Biochemist: The target is a bacterial DUF86 domain-containing protein.

Target sequence: MTTAPKVWARLEFLVRVVRKECRHLLTTNARLFDGGLDLEQLRRLEETPDTAERVEAFVGRFGRLQDTVGDKLLPLLLALLGEKAGSAIDNLDLAERLGWIESTEDWMTMRNLRNQMVHEYVEDMQIFHEALWSGHRFVSRLTGSAENMLNEIERRNAER

Starting minibinder sequence: MIKEFFKAFAEATRLYDEYWKLFDGEANMEIFEEVDKLFEEHGESAEAYKKIAELLKEKLKEKE

Predicted complex (target, then binder):
């Protein structure tokens, strides 16, 4: 059984991690996409290590932030508020009602894109390219959701 | 190369999700800290994800 002091220590650690993950994702997002990213570049990834490294960083950081926020931060924050831990969908629905995320559907779409990026690189580079750009378009929503939860934690921490 | 990255990423992600479901918050925070250290040392690389997978396989075997 977790006491309130232990929950706060875990939250404070997660706040630092999530801020770092957001910064890293935003940096990689800019580096990969600001100059454009076309299908022919993706077809030459084995020949272009710099581009390949940017793609790797984006996929890793996009997926990792989703996991940290959705699977680690959100359940712990809900527990702090006295909410019962539910299924992943139940937690997302509550986060939506609390205004921390725009919608559960957006979150599920982001998770499907992460899985699609991993699968479609092997199967279909055209679909992989589309998945990367779709993920790119979700970055601000993902980081915004993270920031909403961080702000909630900081507000409550100041009231302790 | 990038093909090896995606293999390592997929394996590490699957093992991490399995670990997170089986263990409570203190164990999950401990493994999270170890994983974070591997990313600090190796970056977002195939080597990092391979080392993460090795770590997680070891931890999962301890519960058998």

Every structure and binding outcome we discuss comes from computation rather than experiment.

How would you characterise the impact of the binder mutation E26G on the bound state?

Structural biologist: It is predicted to be essentially unaltered. Position 26, in the binder's second helix, makes no lasting contact with the target as either glutamate or glycine. The starting design remains our reference, the best design so far, on which each mutant is built.

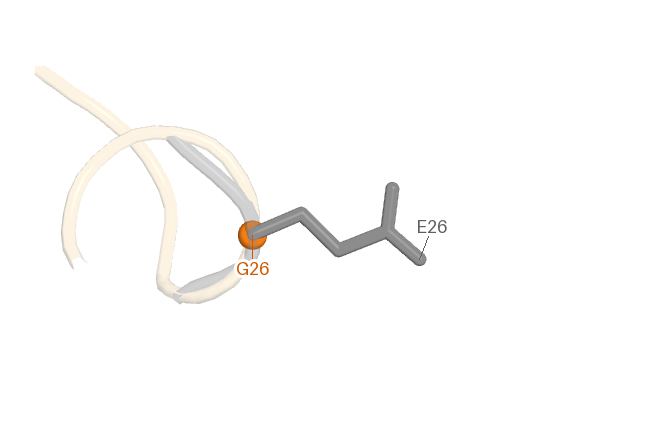
E26G, with the old binder laid onto the new pose, the old side chain gray and the new residue orange; target residues, otherwise blue, are too distant to appear. Throughout, dashed lines are the polar contacts of just the one model drawn; the text counts only contacts that most of the models share.

Biochemist: Is the E44A mutant an improvement on the reference?

Structural biologist: No, it is a predicted step backward. Glu44, in a binder loop, lies against the target's Ala57 and Arg61 and forms a salt bridge with its Arg64. Alanine keeps only the Ala57 contact, probably because it is too short to reach the arginines.

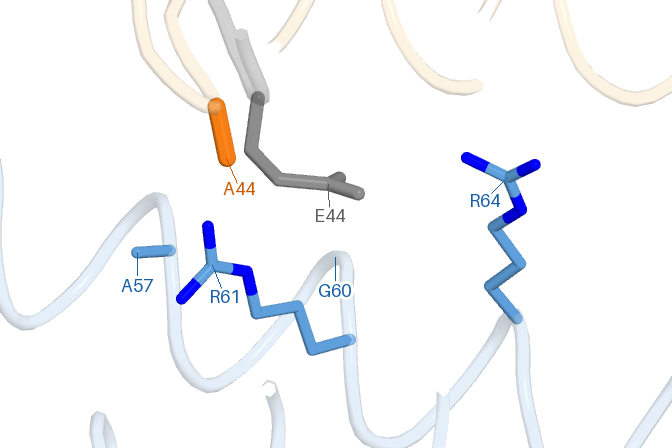
E44A beside target residues Ala57, Gly60, Arg61 and Arg64.

Biochemist: Is the mutant with D17N and E44Q worse at binding than the reference?

Structural biologist: No, it is predicted to be equivalent. In the binder's first helix, Asn17 removes a negative charge near the target's Asp71, which it only grazes. Gln44 gives up the salt bridge but rests against target Gly60 and Arg61. Length may matter more than charge at 44, though the two mutations could also offset each other.

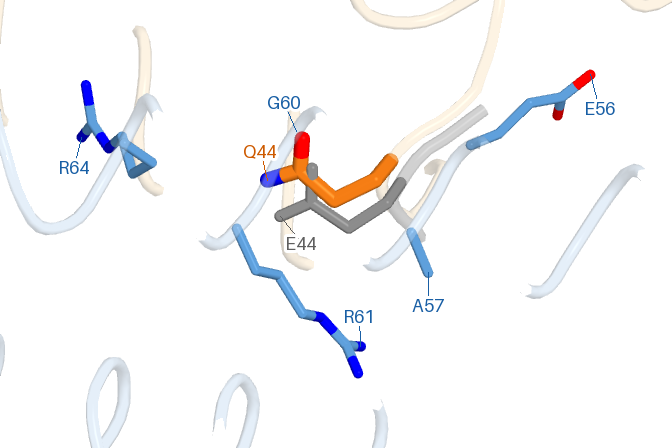
E44Q with target residues Ala57, Gly60, Arg61 and Arg64.

Biochemist: What do I2L and M29S together do to the bound state?

Structural biologist: Its modelled stability is about the same. The binder's Ile2 touches target Val55, Glu56 and Tyr121; leucine keeps Glu56 and finds Leu45 and Phe128, apparently trading one set of hydrophobic neighbours for another. In the second helix, Met29 leans on the target's Phe13, which serine merely brushes.

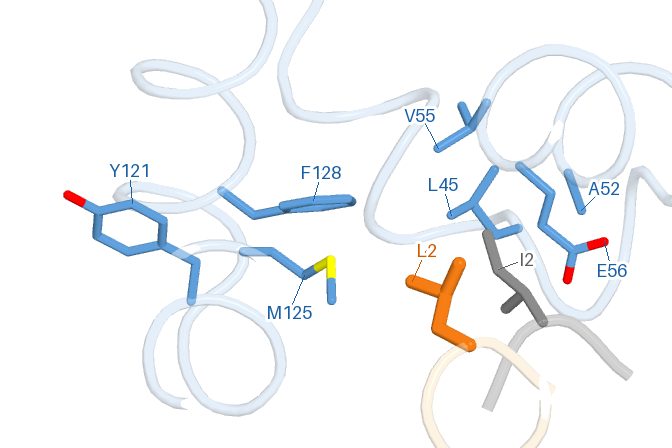
I2L among target residues Leu45, Val55, Glu56, Tyr121 and Phe128.

Biochemist: Does E44W improve on the reference?

Structural biologist: No, predicted binding is weaker. Glutamate has a defined place beside the target's Arg61 and Arg64, whereas the tryptophan mutant cannot be positioned reliably. The bulky ring may fit poorly, but there are no trustworthy contacts to show it.

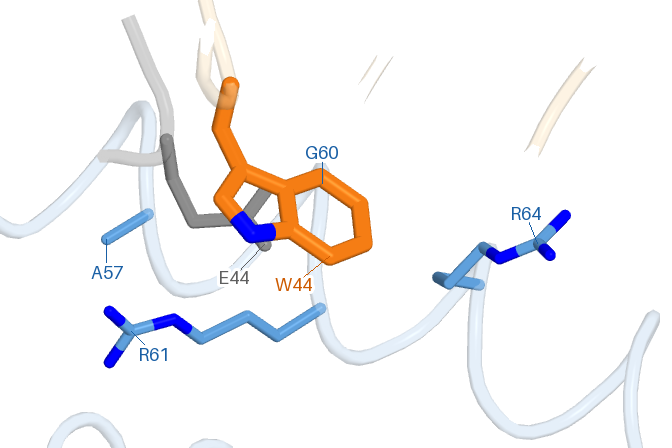
E44W near target residues Ala57, Gly60, Arg61 and Arg64.

Biochemist: Does F39D bind less well than the reference?

Structural biologist: Yes, it is predicted to be worse. Phe39, in the binder's second helix, lies against the target's Arg64. Aspartate instead pairs with target Arg61, and the binder shifts, separating its Ile2 from target Val55 and its Phe9 from target Arg114. The new salt bridge seems a poor exchange for that packing.

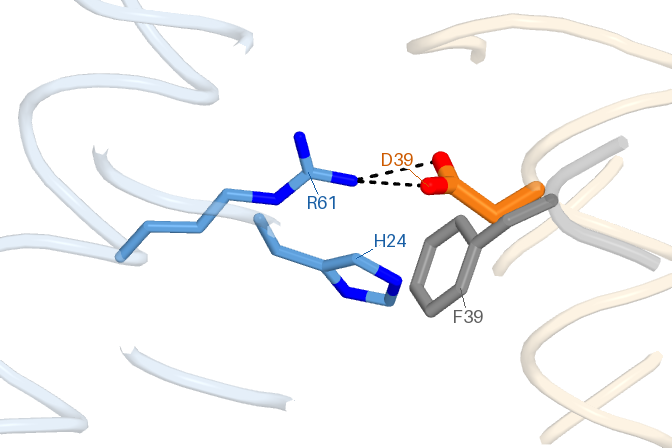
F39D with target His24 and Arg61, the old binder laid onto the new pose.

Biochemist: How does F6Y affect the bound state?

Structural biologist: The prediction is that it is destabilised. Phe6, in the binder's first helix, nestles among target Val59, Val118, Tyr121 and Phe128. Tyrosine retains only Val118 and Tyr121. Burying a hydroxyl without a hydrogen-bond partner is costly, which may be why it suits this hydrophobic patch less well.

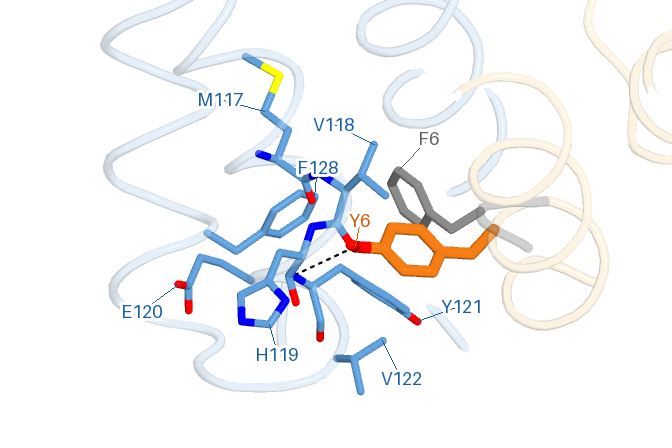
F6Y beside target residues Met117, Val118, Tyr121 and Phe128.

Biochemist: Would E33K with F39L be an improvement?

Structural biologist: Yes, a predicted improvement, and this mutant becomes the reference. In the second helix, Lys33 reaches the target's Phe13, where glutamate had no steady partner, and Leu39 preserves the contact with target Arg64. The binder's Glu44 gains target Gly60 but loses its salt bridge to Arg64. I cannot credit either mutation alone.

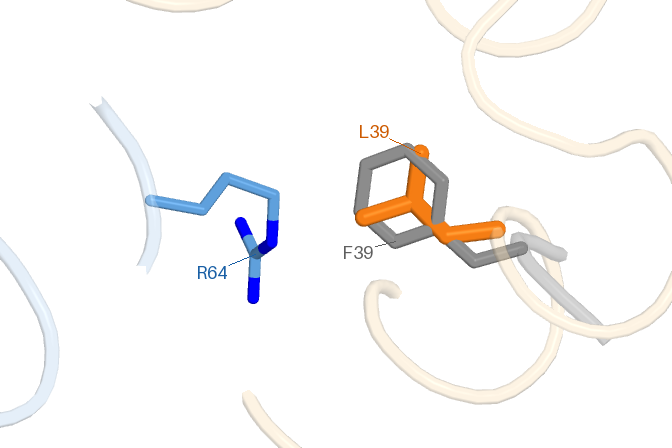
F39L beside the target's Arg64.

Biochemist: Is L39E worse than this new reference?

Structural biologist: Yes, computed binding is weaker. Glutamate touches the target's Arg64, as leucine does, and even adds a salt bridge to it. Both acidic residues have now lost ground at 39, suggesting that an ion pair here does not repay the cost of stripping water from a carboxylate.

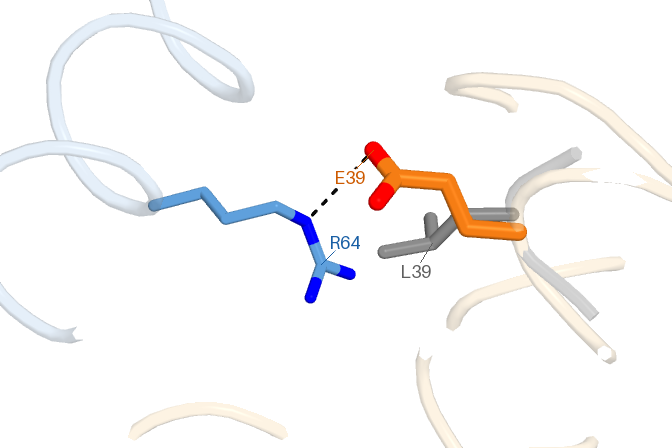
L39E beside the target's Arg64.

Biochemist: How would you describe the effect of F9L on the bound state?

Structural biologist: It is predicted to be about as stable, so the reference keeps Phe9. That first-helix ring contacts target Gly60, Arg114 and Val118, while leucine only skims Val59 and Val118. The contacts do not explain why the looser fit costs so little.

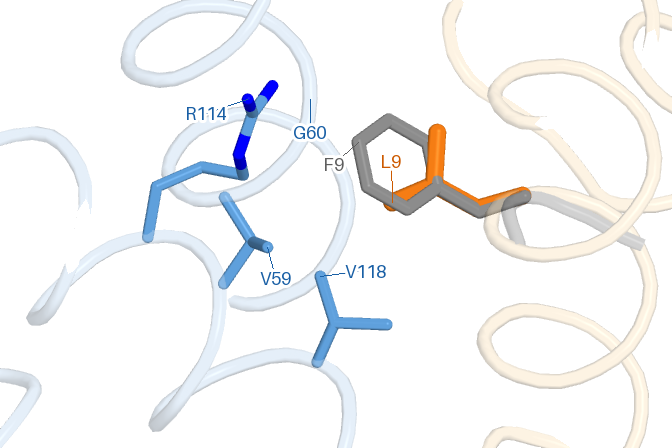
F9L with target residues Val59, Gly60, Arg114 and Val118.

Biochemist: Is F6L an improvement on the reference?

Structural biologist: Yes, it is predicted to bind better, and it is carried forward. Of phenylalanine's target partners, leucine keeps only Tyr121, but its neighbours gain: binder Met1 meets target Ala52, Ile2 meets target Leu45, and Phe9 meets target Val59. A smaller hydrophobic side chain may let the surrounding helix settle more snugly.

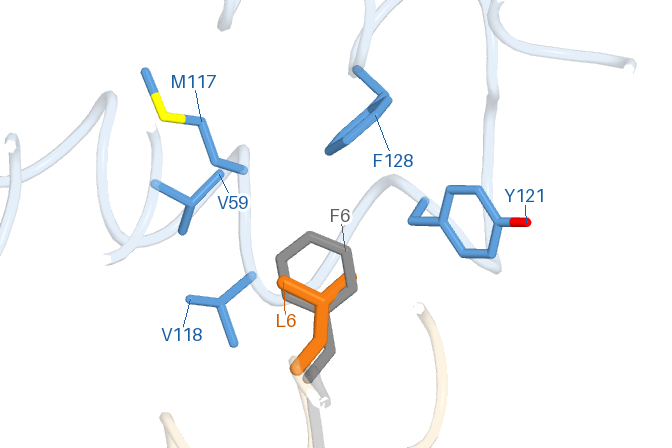
F6L among target residues Val59, Val118, Tyr121 and Phe128.

Biochemist: Is the mutant with I2K and L39F worse at binding?

Structural biologist: Yes, far worse in the prediction. In the reference, Ile2 sits among target Leu45, Val55, Glu56 and Tyr121, and Leu39 against target Arg64; the mutant has no dependable bound arrangement. A charge in the largely hydrophobic site around position 2 is a plausible cause, but restoring Phe39 may contribute.

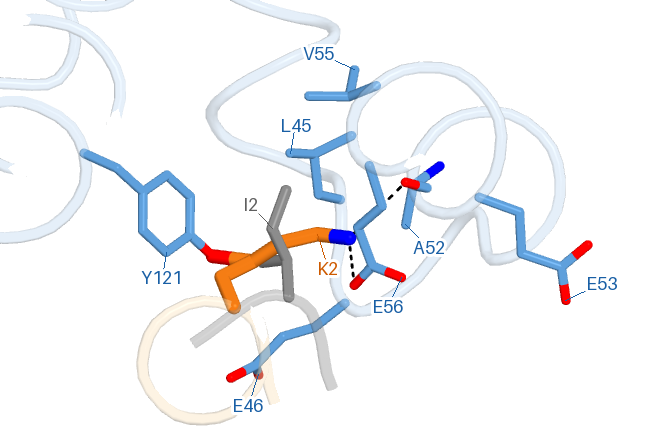
I2K near target residues Leu45, Val55, Glu56 and Tyr121.

Biochemist: What is the impact of I2L with L6Y on the bound state?

Structural biologist: It is predicted to be greatly destabilised. Leu2 keeps target Glu56 and Tyr121 but loses Leu45 and Val55. Tyr6 adds target Met117 and Val118, while the binder's Phe9 leaves target Arg114. I suspect the tyrosine, since it was unfavourable alone and I2L was tolerated in another pairing, but this mutant does not separate them.

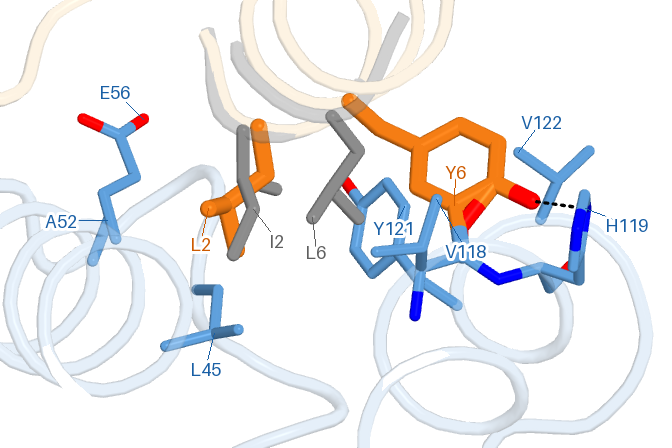
I2L and L6Y with target residues Leu45, Glu56, Val118 and Tyr121.

Biochemist: Do M1K and W20Y together improve on the reference?

Structural biologist: No, predicted binding is roughly equal, and neither is kept. At the binder's tip, Lys1 exchanges methionine's target partners, Pro49 and Ala52, for Glu46. In the first helix, Tyr20 keeps tryptophan's contact with target Lys72 and adds a hydrogen bond to the backbone of Asp71. That bond may simply replace one made with water.

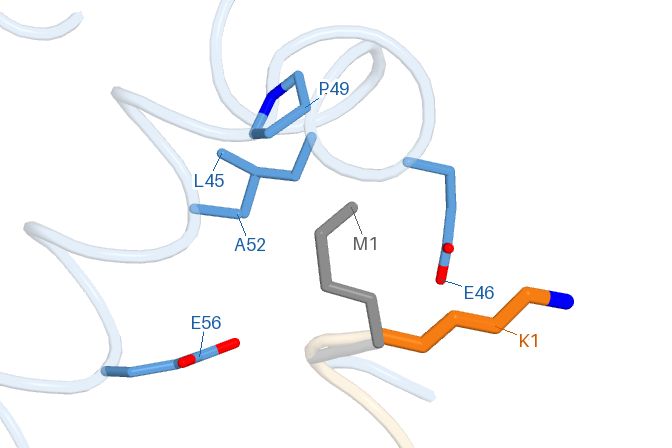
M1K near target residues Glu46, Pro49 and Ala52.

Biochemist: Is the mutant with L6A and E44N a poorer binder than the reference?

Structural biologist: Yes, it is expected to be much poorer. Ala6 touches target Val118 instead of Tyr121, and Asn44 only brushes target Ala57, Gly60 and Arg61, where glutamate sat closely. The binder's Phe9 also loses target Val59 and Arg114. Both side chains are shortened, so lost reach at either could be responsible.

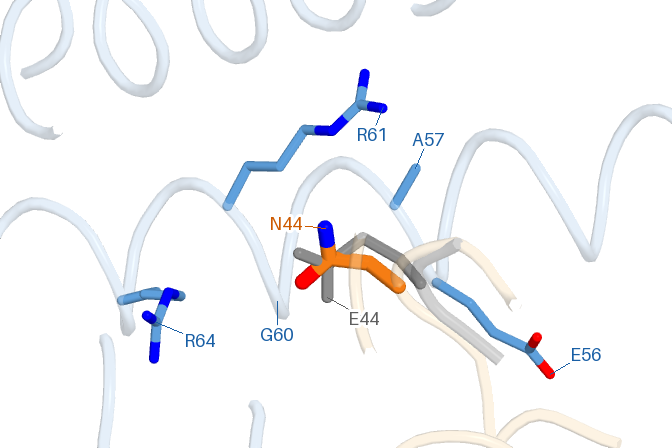
E44N beside target residues Glu56, Ala57, Gly60 and Arg61.

Biochemist: How do K3R and M29Q affect the bound state?

Structural biologist: The modelled complex is strongly destabilised. Lys3, in the binder's first helix, lies along target Tyr121 and Val122, whereas arginine scarcely reaches Tyr121. Met29 contacts target Arg10, Phe13 and Leu14 in this reference; glutamine keeps only Phe13. Lost packing may outweigh the salt bridges that binder Glu44 gains. Since serine at 29 was tolerated earlier, I would not blame polarity there alone.

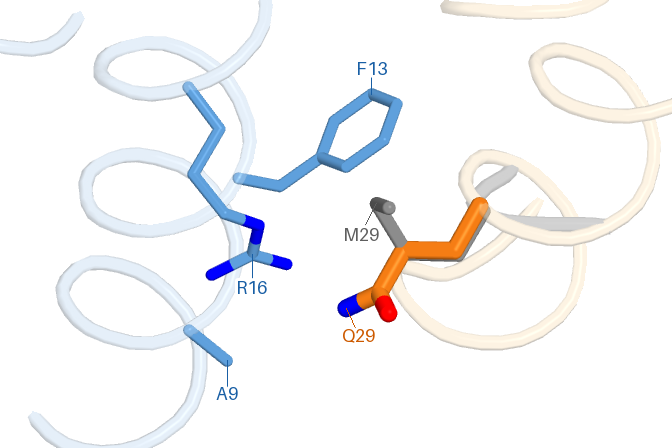
M29Q with target Ala9, Phe13 and Arg16, the old binder laid onto the new pose.

Biochemist: Is F32M with D36L an improvement on the reference?

Structural biologist: Yes, predicted binding improves, and both second-helix mutations join the reference. Met32 keeps phenylalanine's contacts with target Phe13, Leu14, Val17 and Lys72, losing Thr68. Leu36 trades aspartate's salt bridge with target Lys20 for contact with Val17. Meanwhile, the target's Arg64 gains a salt bridge from binder Glu44 and a hydrogen bond from binder Tyr49. The pair may cover the hydrophobic surface around Val17 better, though their separate shares are unknown.

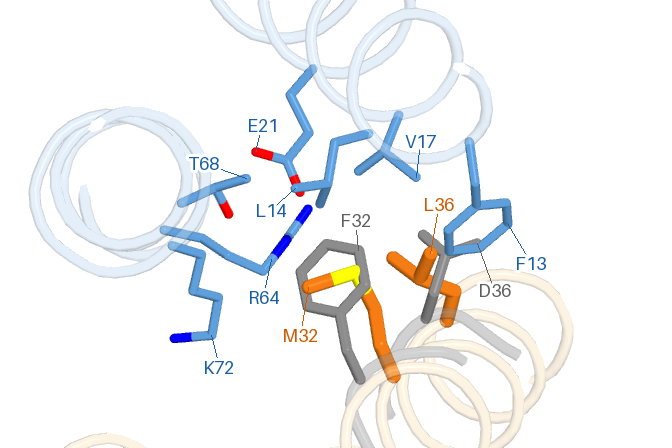
F32M and D36L with target residues Phe13, Leu14, Val17 and Lys72.

Biochemist: On this background, is E44W worse than the reference?

Structural biologist: Yes, it is predicted to be far worse. Tryptophan lies against target Gly60, Arg61 and Arg64, but the salt bridge to Arg64 disappears, as does the hydrogen bond from binder Tyr49. The large ring seems to disrupt that polar arrangement.

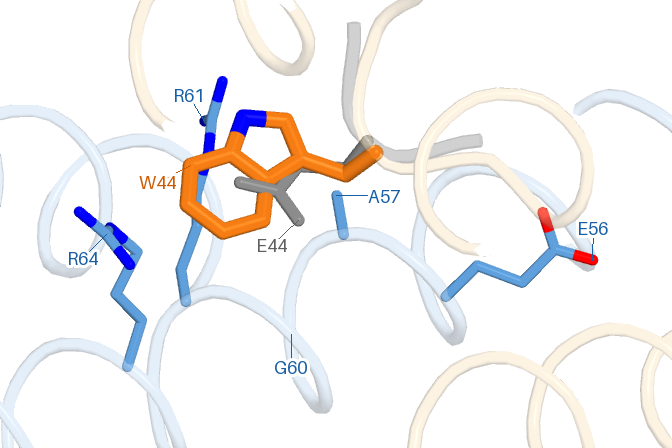
E44W among target residues Glu56, Ala57, Gly60, Arg61 and Arg64.

Biochemist: How would you characterise the impact of M1Y with E40Y?

Structural biologist: The bound state is predicted to be destabilised, so the reference stands. Tyr1 touches target Glu46 rather than Pro49. In the second helix, Glu40 forms a salt bridge with target Lys20, while tyrosine finds no stable partner. Losing that bridge is a plausible cause, although the mutant does not isolate it.

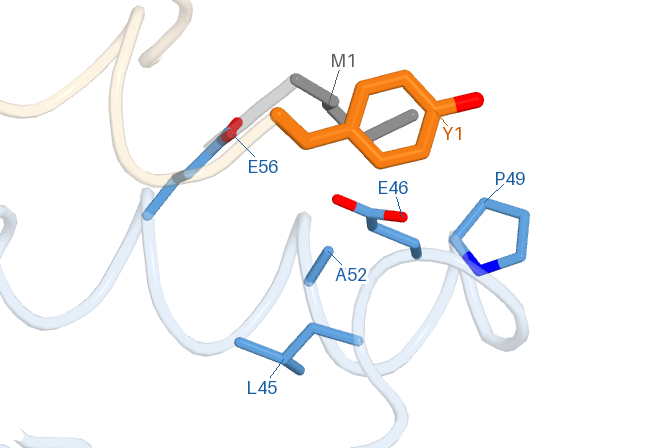
M1Y near target residues Leu45, Glu46, Pro49 and Ala52.

Biochemist: Which design is best overall?

Structural biologist: The one carrying F6L, F32M, E33K, D36L and F39L. It is predicted to bind far better than the starting design, and its interface is modelled with confidence.

Its sequence is: MIKEFLKAFAEATRLYDEYWKLFDGEANMEIMKEVLKLLEEHGESAEAYKKIAELLKEKLKEKE

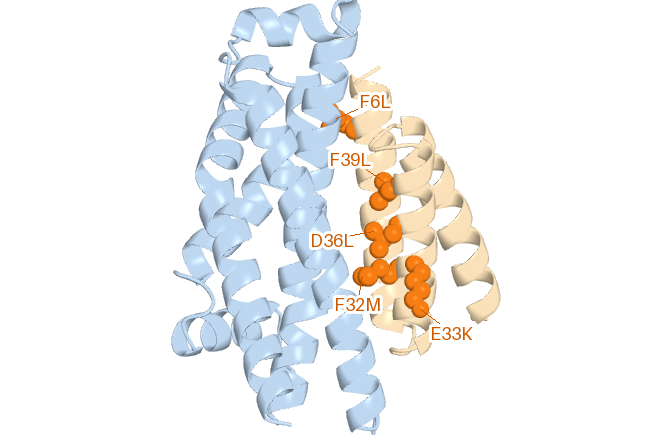
The whole final complex, with the target pale blue, the binder pale orange and side chains that differ from the start shown as orange spheres.

Biochemist: What does this target want from a binder?

Structural biologist: The predictions favour hydrophobic side chains on two helices. On the first, Ile2, Leu6 and Phe9 cover the target surface around Val55, Val59, Val118 and Tyr121, with Lys3 alongside. Leucine is preferred to phenylalanine at 6 and is tolerated at 9. On the second, Met29, Met32, Lys33 and Leu36 cover the region of target Phe13 and Val17, although the evidence there comes from paired mutations, and Glu40 pairs with target Lys20.

Around the target's Arg61 and Arg64, they favour a nonpolar residue such as leucine at binder position 39 and a long, slender polar one at 44, glutamate or possibly glutamine, with a hydrogen bond from Tyr49 in the binder's third helix.

They argue against tyrosine at 6, acidic residues at 39 even when these form salt bridges, and alanine or tryptophan at 44. Lysine at 2, arginine at 3, alanine at 6, glutamine at 29, asparagine at 44 and tyrosine at 1 or 40 also deserve caution, though each fares poorly only in company with another mutation and has no result of its own.